Interviewer: The target is an archaeal CdvA-like coiled-coil domain-containing protein: MARKENSEEVEKANGDLVELEGIHFDNVLRSIDSHIGDVFDTDSLQKQFLSTVESLKEKEIKMREILLLMNGARKTLNEELSHRVKTEHSLSENLAALRQEKERMGELLLLHEQEIYTAQEEQKKLEKLTENLSLALVDMQNKLAENGQAPRK

The starting minibinder is: MAKKKKKKKKRKIDKLLDRLDELQRAFERVAYYLSSYGEDVEDGEEAIEAFSNIRRLLEKARRA

Predicted complex (target, then binder):
């Protein structure tokens, strides 16, 4: 059993109290019926008394029925609220995890962008080196051609 | 003899009045539970009048 009372125990206790009050009310009514004989001088007064008591019985039954319906509705609403709170908590945890993953992926994207930039800069250096070597080769070829054409002088 | 018979009737009426007080308290506890759910207890005023009426009938019988 949980260390704290919960909504189910409160709802059951309220339902038990309504039933006990109904039983008590019915017991008092039976006691009245059993003791009413020869109290009134006229049959008319006795009928009026009993009619009024019956009206009170009908009112109590209606109130008790409404209470049981309201208690049941409250139980249903409490169960739905509990379910929604648990669902909201689960969704909140999932959102936090997704936000953390989005952040990690963003960090990885930045790292990859840095790697691409670095690779592009290295490629530019290699292209420039290749161009410089090509120019140097042409210069050497030109110098060899000048020497092969024989000096003047 | 007549005095004794009339005394017995008064005791019976007093018992019924006690039972009505118990009935009204039970009725009011149910009405209180209903109001705790925020419901209007419209039949409550009619019930109070009905309890008053049947008390009046018993008191009338007690004095006769």
């Amino acid at each position: 059993m949980a260390r704290k009372e919960n909504s189910e125990e409160v709802e059951k206790a309220n339902g038990d109290l309504v039933e006990l009050e109904g039983i008590h009310f019915d017991n008092v009514l039976r006691s009245i019926d059993s003791h009413i004989g020869d109290v009134f001088d006229t049959d008319s007064l006795q009928k009026q008394f009993l009619s009024t008591v019956e009206s009170l019985k009908e009112k109590e039954i209606k109130m008790r029925e409404i209470l049981l319906l309201m208690n049941g509705a409250r139980k249903t609403l409490n169960e739905e609220l509990s379910h929604r709170v648990k669902t909201e908590h689960s969704l909140s945890e999932n959102l936090a995890a997704l936000r953390q993953e989005k952040e990690r992926m963003g960090e990885l994207l930045l790292l990859h962008e840095q790697e691409i930039y670095t690779a592009q800069e290295e490629q530019k250096k290699l292209e420039k080196l290749t161009e410089n070597l090509s120019l140097a080769l042409v210069d050497m070829q030109n110098k060899l051609a000048e020497n092969g054409q024989a000096p003047r002088k | 003899m007549a005095k004794k018979k009339k005394k017995k009737k008064k005791r019976k009426i007093d018992k019924l009045l006690d039972r009505l007080d118990e009935l009204q308290r039970a009725f009011e506890r149910v009405a209180y539970y209903l109001s705790s759910y925020g419901e209007d207890v419209e039949d409550g005023e009619e019930a109070i009048e009905a309890f008053s009426n049947i008390r009046r009938l018993l008191e009338k019988a007690r004095r006769a």

Designer: All structures and binding effects here are predicted, and none is measured.

Interviewer: What does the first trial, L57M, do?

Designer: It ranks worse than the starting design, which remains the parent. Leucine on the binder's second helix rests against target F40, Q48 and F49. With the more flexible methionine, the binder cannot be placed reliably, so contacts offer no explanation.

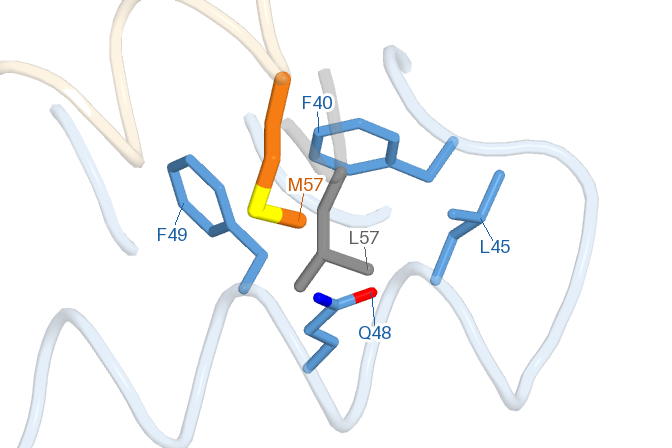
L57M near target F40, L45, Q48 and F49, with the old side chain gray, the new one orange and target residues blue. Dashes in these pictures mark polar contacts in a single prediction; the text follows the consensus of the predictions, so the two can differ.

Interviewer: And F51A, on the same helix?

Designer: That ranks lower and is dropped. The phenylalanine covers target L56, and alanine probably leaves too little hydrophobic surface there, though the variant's placement is uncertain.

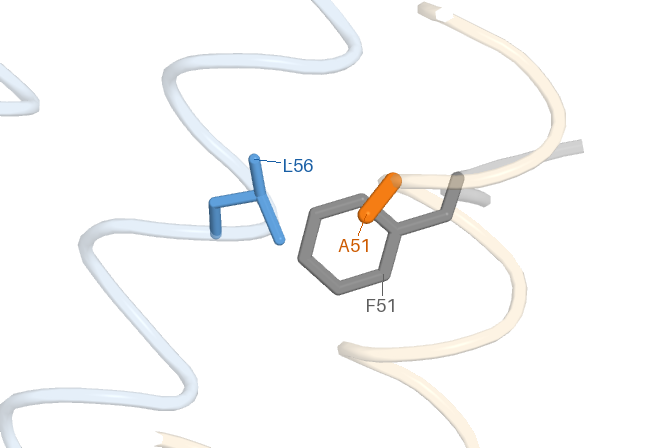
F51A beside target L56.

Interviewer: How about its neighbor, A50D?

Designer: It ranks higher and becomes the parent. Alanine touches only target L56. Aspartate keeps that contact, reaches target T52 and forms a salt bridge with target K59, while binder D43 gains another with target K62. Negative charge seems to suit this lysine-bearing stretch.

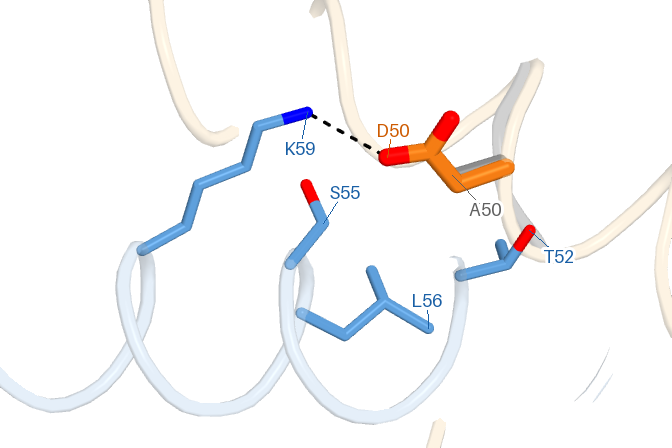
A50D with target T52, S55, L56 and K59.

Interviewer: What happens with R19M/L58M?

Designer: The pair ranks far worse and is discarded. On the first helix, arginine lies against target V28 and I32 and hydrogen-bonds to S31; methionine merely touches S31. Either residue at binder position 58 meets target F49. Packing against target V39 and M63 also thins elsewhere, but neither mutation can be blamed alone.

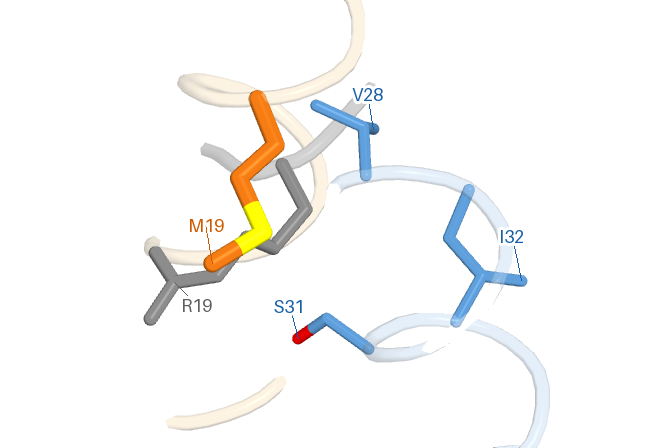
R19M with target V28, S31 and I32.

Interviewer: How does L16T fare?

Designer: It is expected to hurt, so leucine stays. This first-helix leucine nestles against target I32, H35 and I36. Smaller, polar threonine keeps I32 and hydrogen-bonds to target S31, while binder R19 loses its own bond to that serine. The new bond apparently cannot replace the hydrophobic coverage.

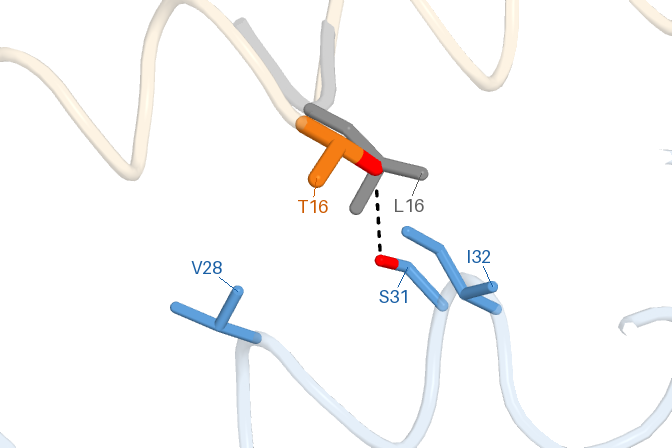
L16T near target V28, S31 and I32, with the old binder laid onto the new pose.

Interviewer: What about K9Y/I54D?

Designer: It ranks far lower, leaving the parent unchanged. Binder K9 forms a salt bridge with target D41 and a hydrogen bond to the V39 backbone, while binder I54 sits against target F49 and T52. The variant has no dependable placement. Losing the lysine's charge or putting a short carboxylate beside an aromatic ring could each contribute.

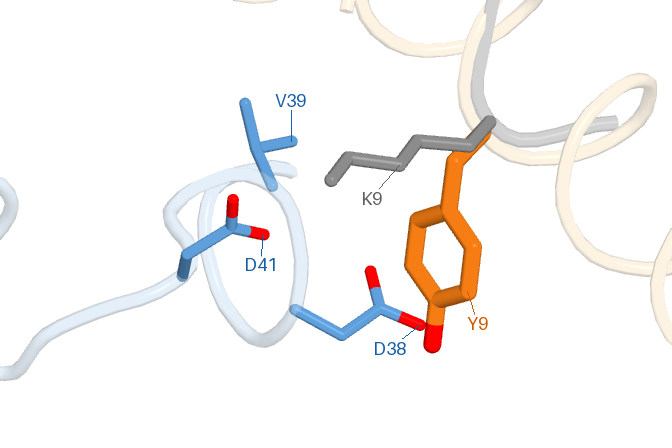
K9Y near target D38, V39 and D41, with the variant laid onto the earlier design's pose.

Interviewer: And K9R/I54W, at the same positions?

Designer: This also ranks far worse and is dropped. Arginine preserves the salt bridge and backbone bond. Tryptophan keeps target F49, hydrogen-bonds to T52 and reaches F40 and Q48, but binder L57 loses target F40. The bulky ring may crowd its neighbors, although the contacts don't clearly explain so large a fall.

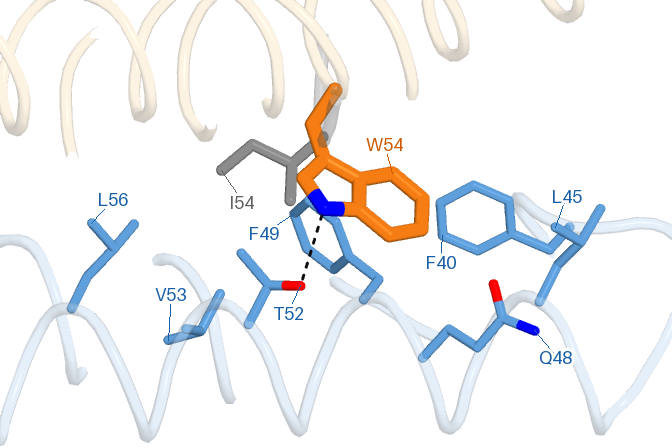
I54W among target residues including F40, Q48, F49 and T52.

Interviewer: What comes of L34Y/A61K?

Designer: It is expected to hurt badly, and the parent stands. Binder L34 meets target M63, I66 and L67; at the other end of the interface, binder A61 meets target V39 and F40. Larger, more polar side chains may fit these hydrophobic patches poorly, but the modelled complex is too uncertain to tell.

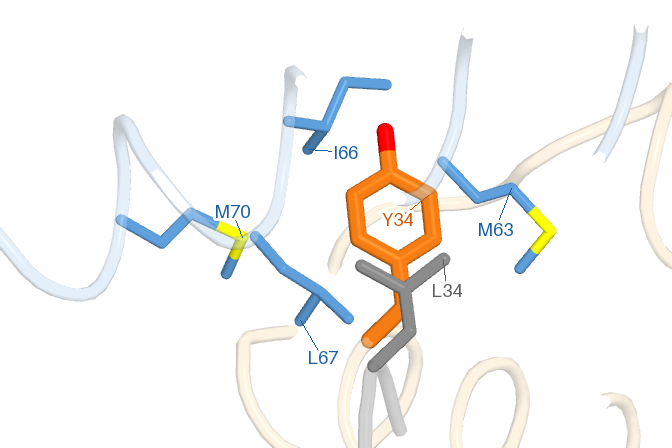
L34Y with target M63, I66, L67 and M70.

Interviewer: How does A26I/L57M compare?

Designer: It ranks better, and both mutations carry forward. Alanine touches only target F25, whereas isoleucine also reaches E21 and H24. Methionine retains target F40, Q48 and F49 and adds L45. Fuller packing may explain the gain. Since L57M alone ranks worse in the starting design, its effect may depend on context, or A26I may outweigh it.

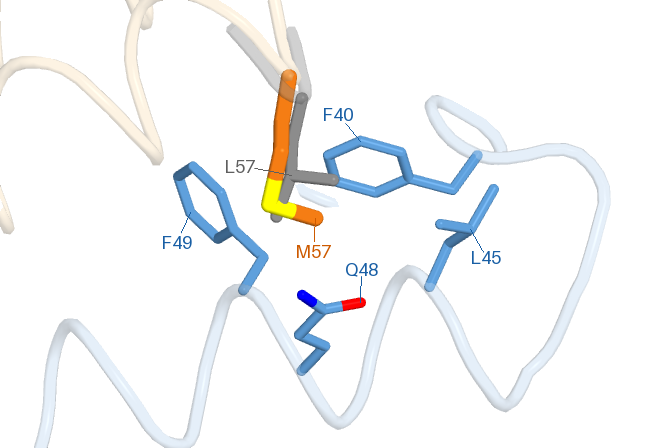
L57M with target F40, L45, Q48 and F49.

Interviewer: What does R29H do?

Designer: It ranks about the same, so arginine stays. Both residues lean on target E21 from the first helix, with histidine replacing the salt bridge with a hydrogen bond. A polar partner may be enough there.

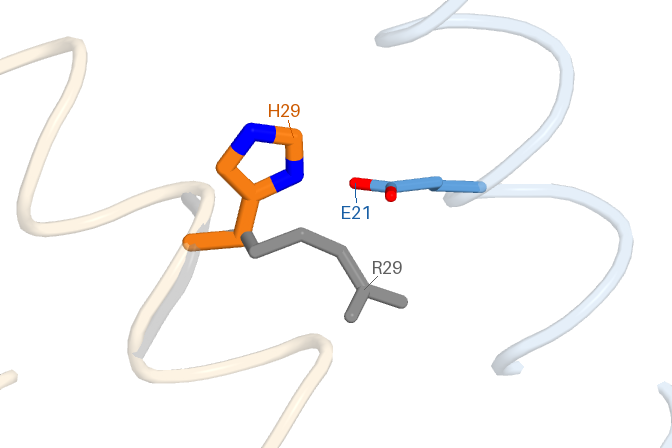
R29H beside target E21.

Interviewer: And Y37R?

Designer: That ranks lower and is not kept. At the end of the first helix, tyrosine lies across target L67, M70 and R74 and hydrogen-bonds to R74. Arginine retains only M70. Losing the ring's packing and bringing positive charge near target R74 are plausible costs.

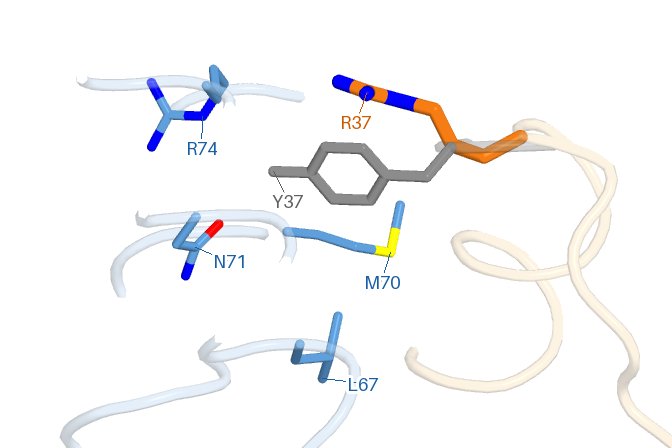
Y37R with target L67, M70, N71 and R74.

Interviewer: What happens with V30Y/I54L?

Designer: The pair ranks higher and becomes the parent. Valine touches just target M63; tyrosine also spans E21, E60, R64 and L67, hydrogen-bonding to E60. A ring with a polar tip seems suited to this mix of hydrophobic and charged residues. Leucine keeps target F49 and T52 and adds V53. The gain belongs to the pair, and comes despite binder K9 losing its salt bridge.

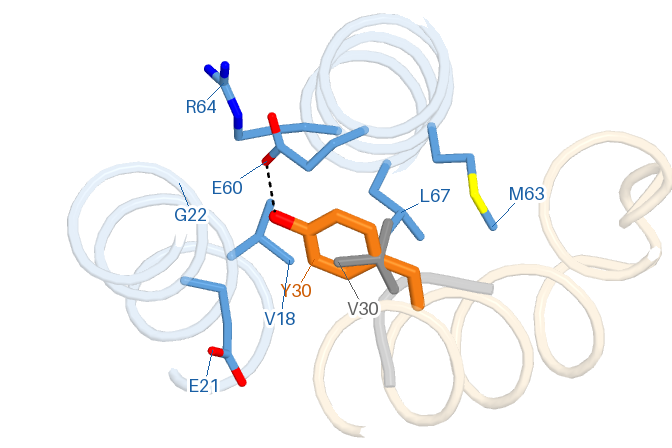
V30Y among target residues including E21, E60, M63, R64 and L67.

Interviewer: How about F27R/L58K?

Designer: It ranks far worse and is discarded. Binder F27 sits among target F25, L56, K59, E60 and M63, and binder L58 touches target F49. No trustworthy arrangement emerges for the variant. Burying positive charges against largely hydrophobic surfaces is a likely problem, though their separate effects are unknown.

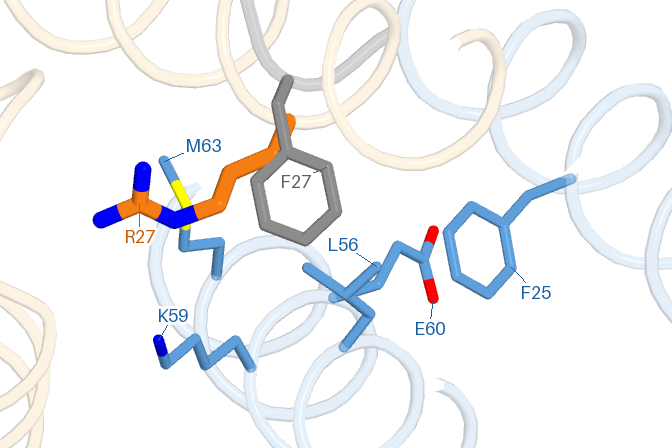
F27R with target F25, L56, K59, E60 and M63.

Interviewer: Where does E22Q/E46W land?

Designer: Roughly level with the parent, which stays. Glutamine keeps target V28 but loses glutamate's hydrogen bond to target H24. On the second helix, tryptophan only grazes target K59, like the glutamate it replaces, so its bulk appears to go unused.

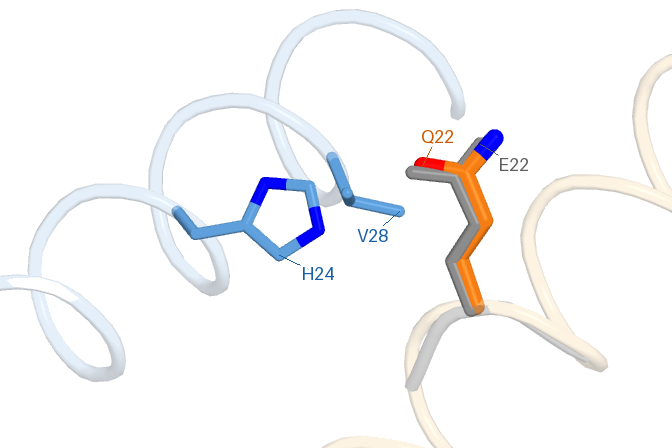
E22Q with target H24 and V28.

Interviewer: What about A47F?

Designer: The ranking hardly moves, and alanine stays. Either side chain only skims target L56 and K59, suggesting that this second-helix position is too peripheral for a ring to add much.

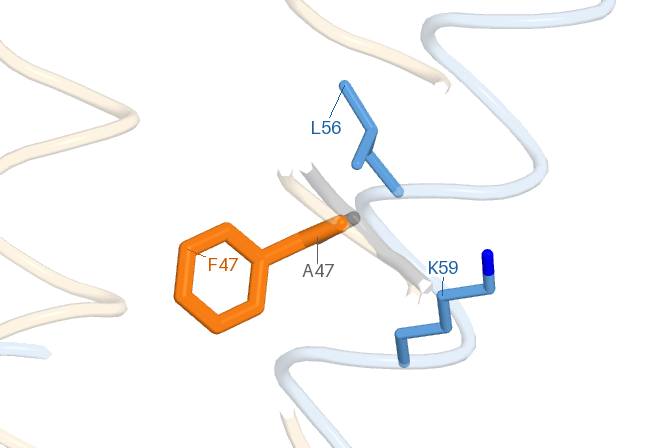
A47F near target L56 and K59.

Interviewer: And R19S/L54E?

Designer: It ranks about even and is not adopted. Serine keeps target I32 but gives up V28 and the bond to S31. Glutamate loses target V53, keeps F49 and T52, and hydrogen-bonds to T52. Being longer than aspartate, it may pack while its charged tip finds a polar partner. Binder K9 also regains its salt bridge, so gains and losses may cancel.

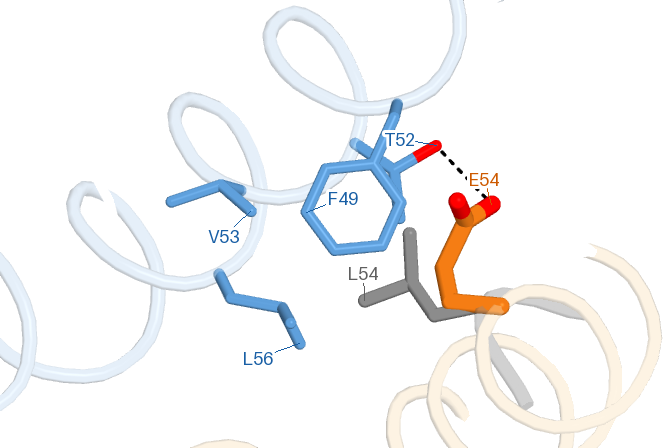
L54E with target F49, T52, V53 and L56.

Interviewer: Which design comes out best overall?

Designer: The one carrying A26I/V30Y/A50D/I54L/L57M. It ranks far higher than the start, and its interface is predicted with confidence.

Its sequence is: MAKKKKKKKKRKIDKLLDRLDELQRIFERYAYYLSSYGEDVEDGEEAIEDFSNLRRMLEKARRA

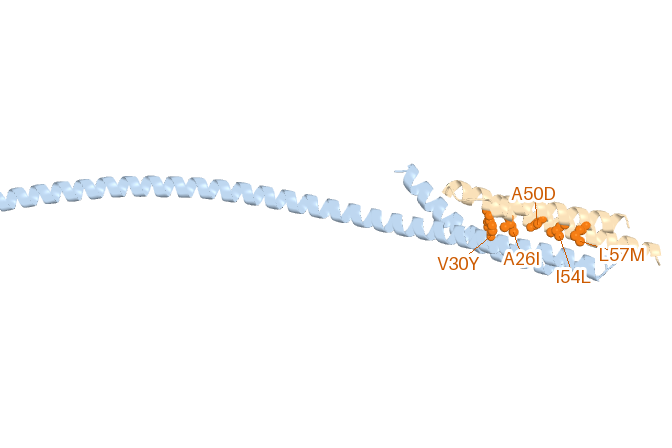
The final complex, with the target pale blue, the binder pale orange and side chains that differ from the start as orange spheres.

Interviewer: What does this target want from a binder?

Designer: The predictions favor a long hydrophobic face across both helices, with polar partners along its edges. On the binder's first helix, that means leucine at 16 against target I32 and I36, isoleucine at 26 and phenylalanine at 27 around target F25, and tyrosines at 30 and 37 with leucine at 34 along target M63 to M70. On the second helix, they favor aspartate at 50 facing target K59, phenylalanine at 51 on target L56, and leucines at 54 and 58 with methionine at 57 around target F49. Only the choices at 16, 37, 50 and 51 are supported by single mutations; the others rest on pairs.

Binder positions 22, 29, 46 and 47 tolerate the changes tried, while results at 19 and 54 vary with the substitutions paired. The predictions argue against shrinking binder L16 or F51 and against arginine at 37. More tentatively, they disfavor positive charge at 27, 58 or 61, tyrosine at 34, and aspartate or tryptophan at 54.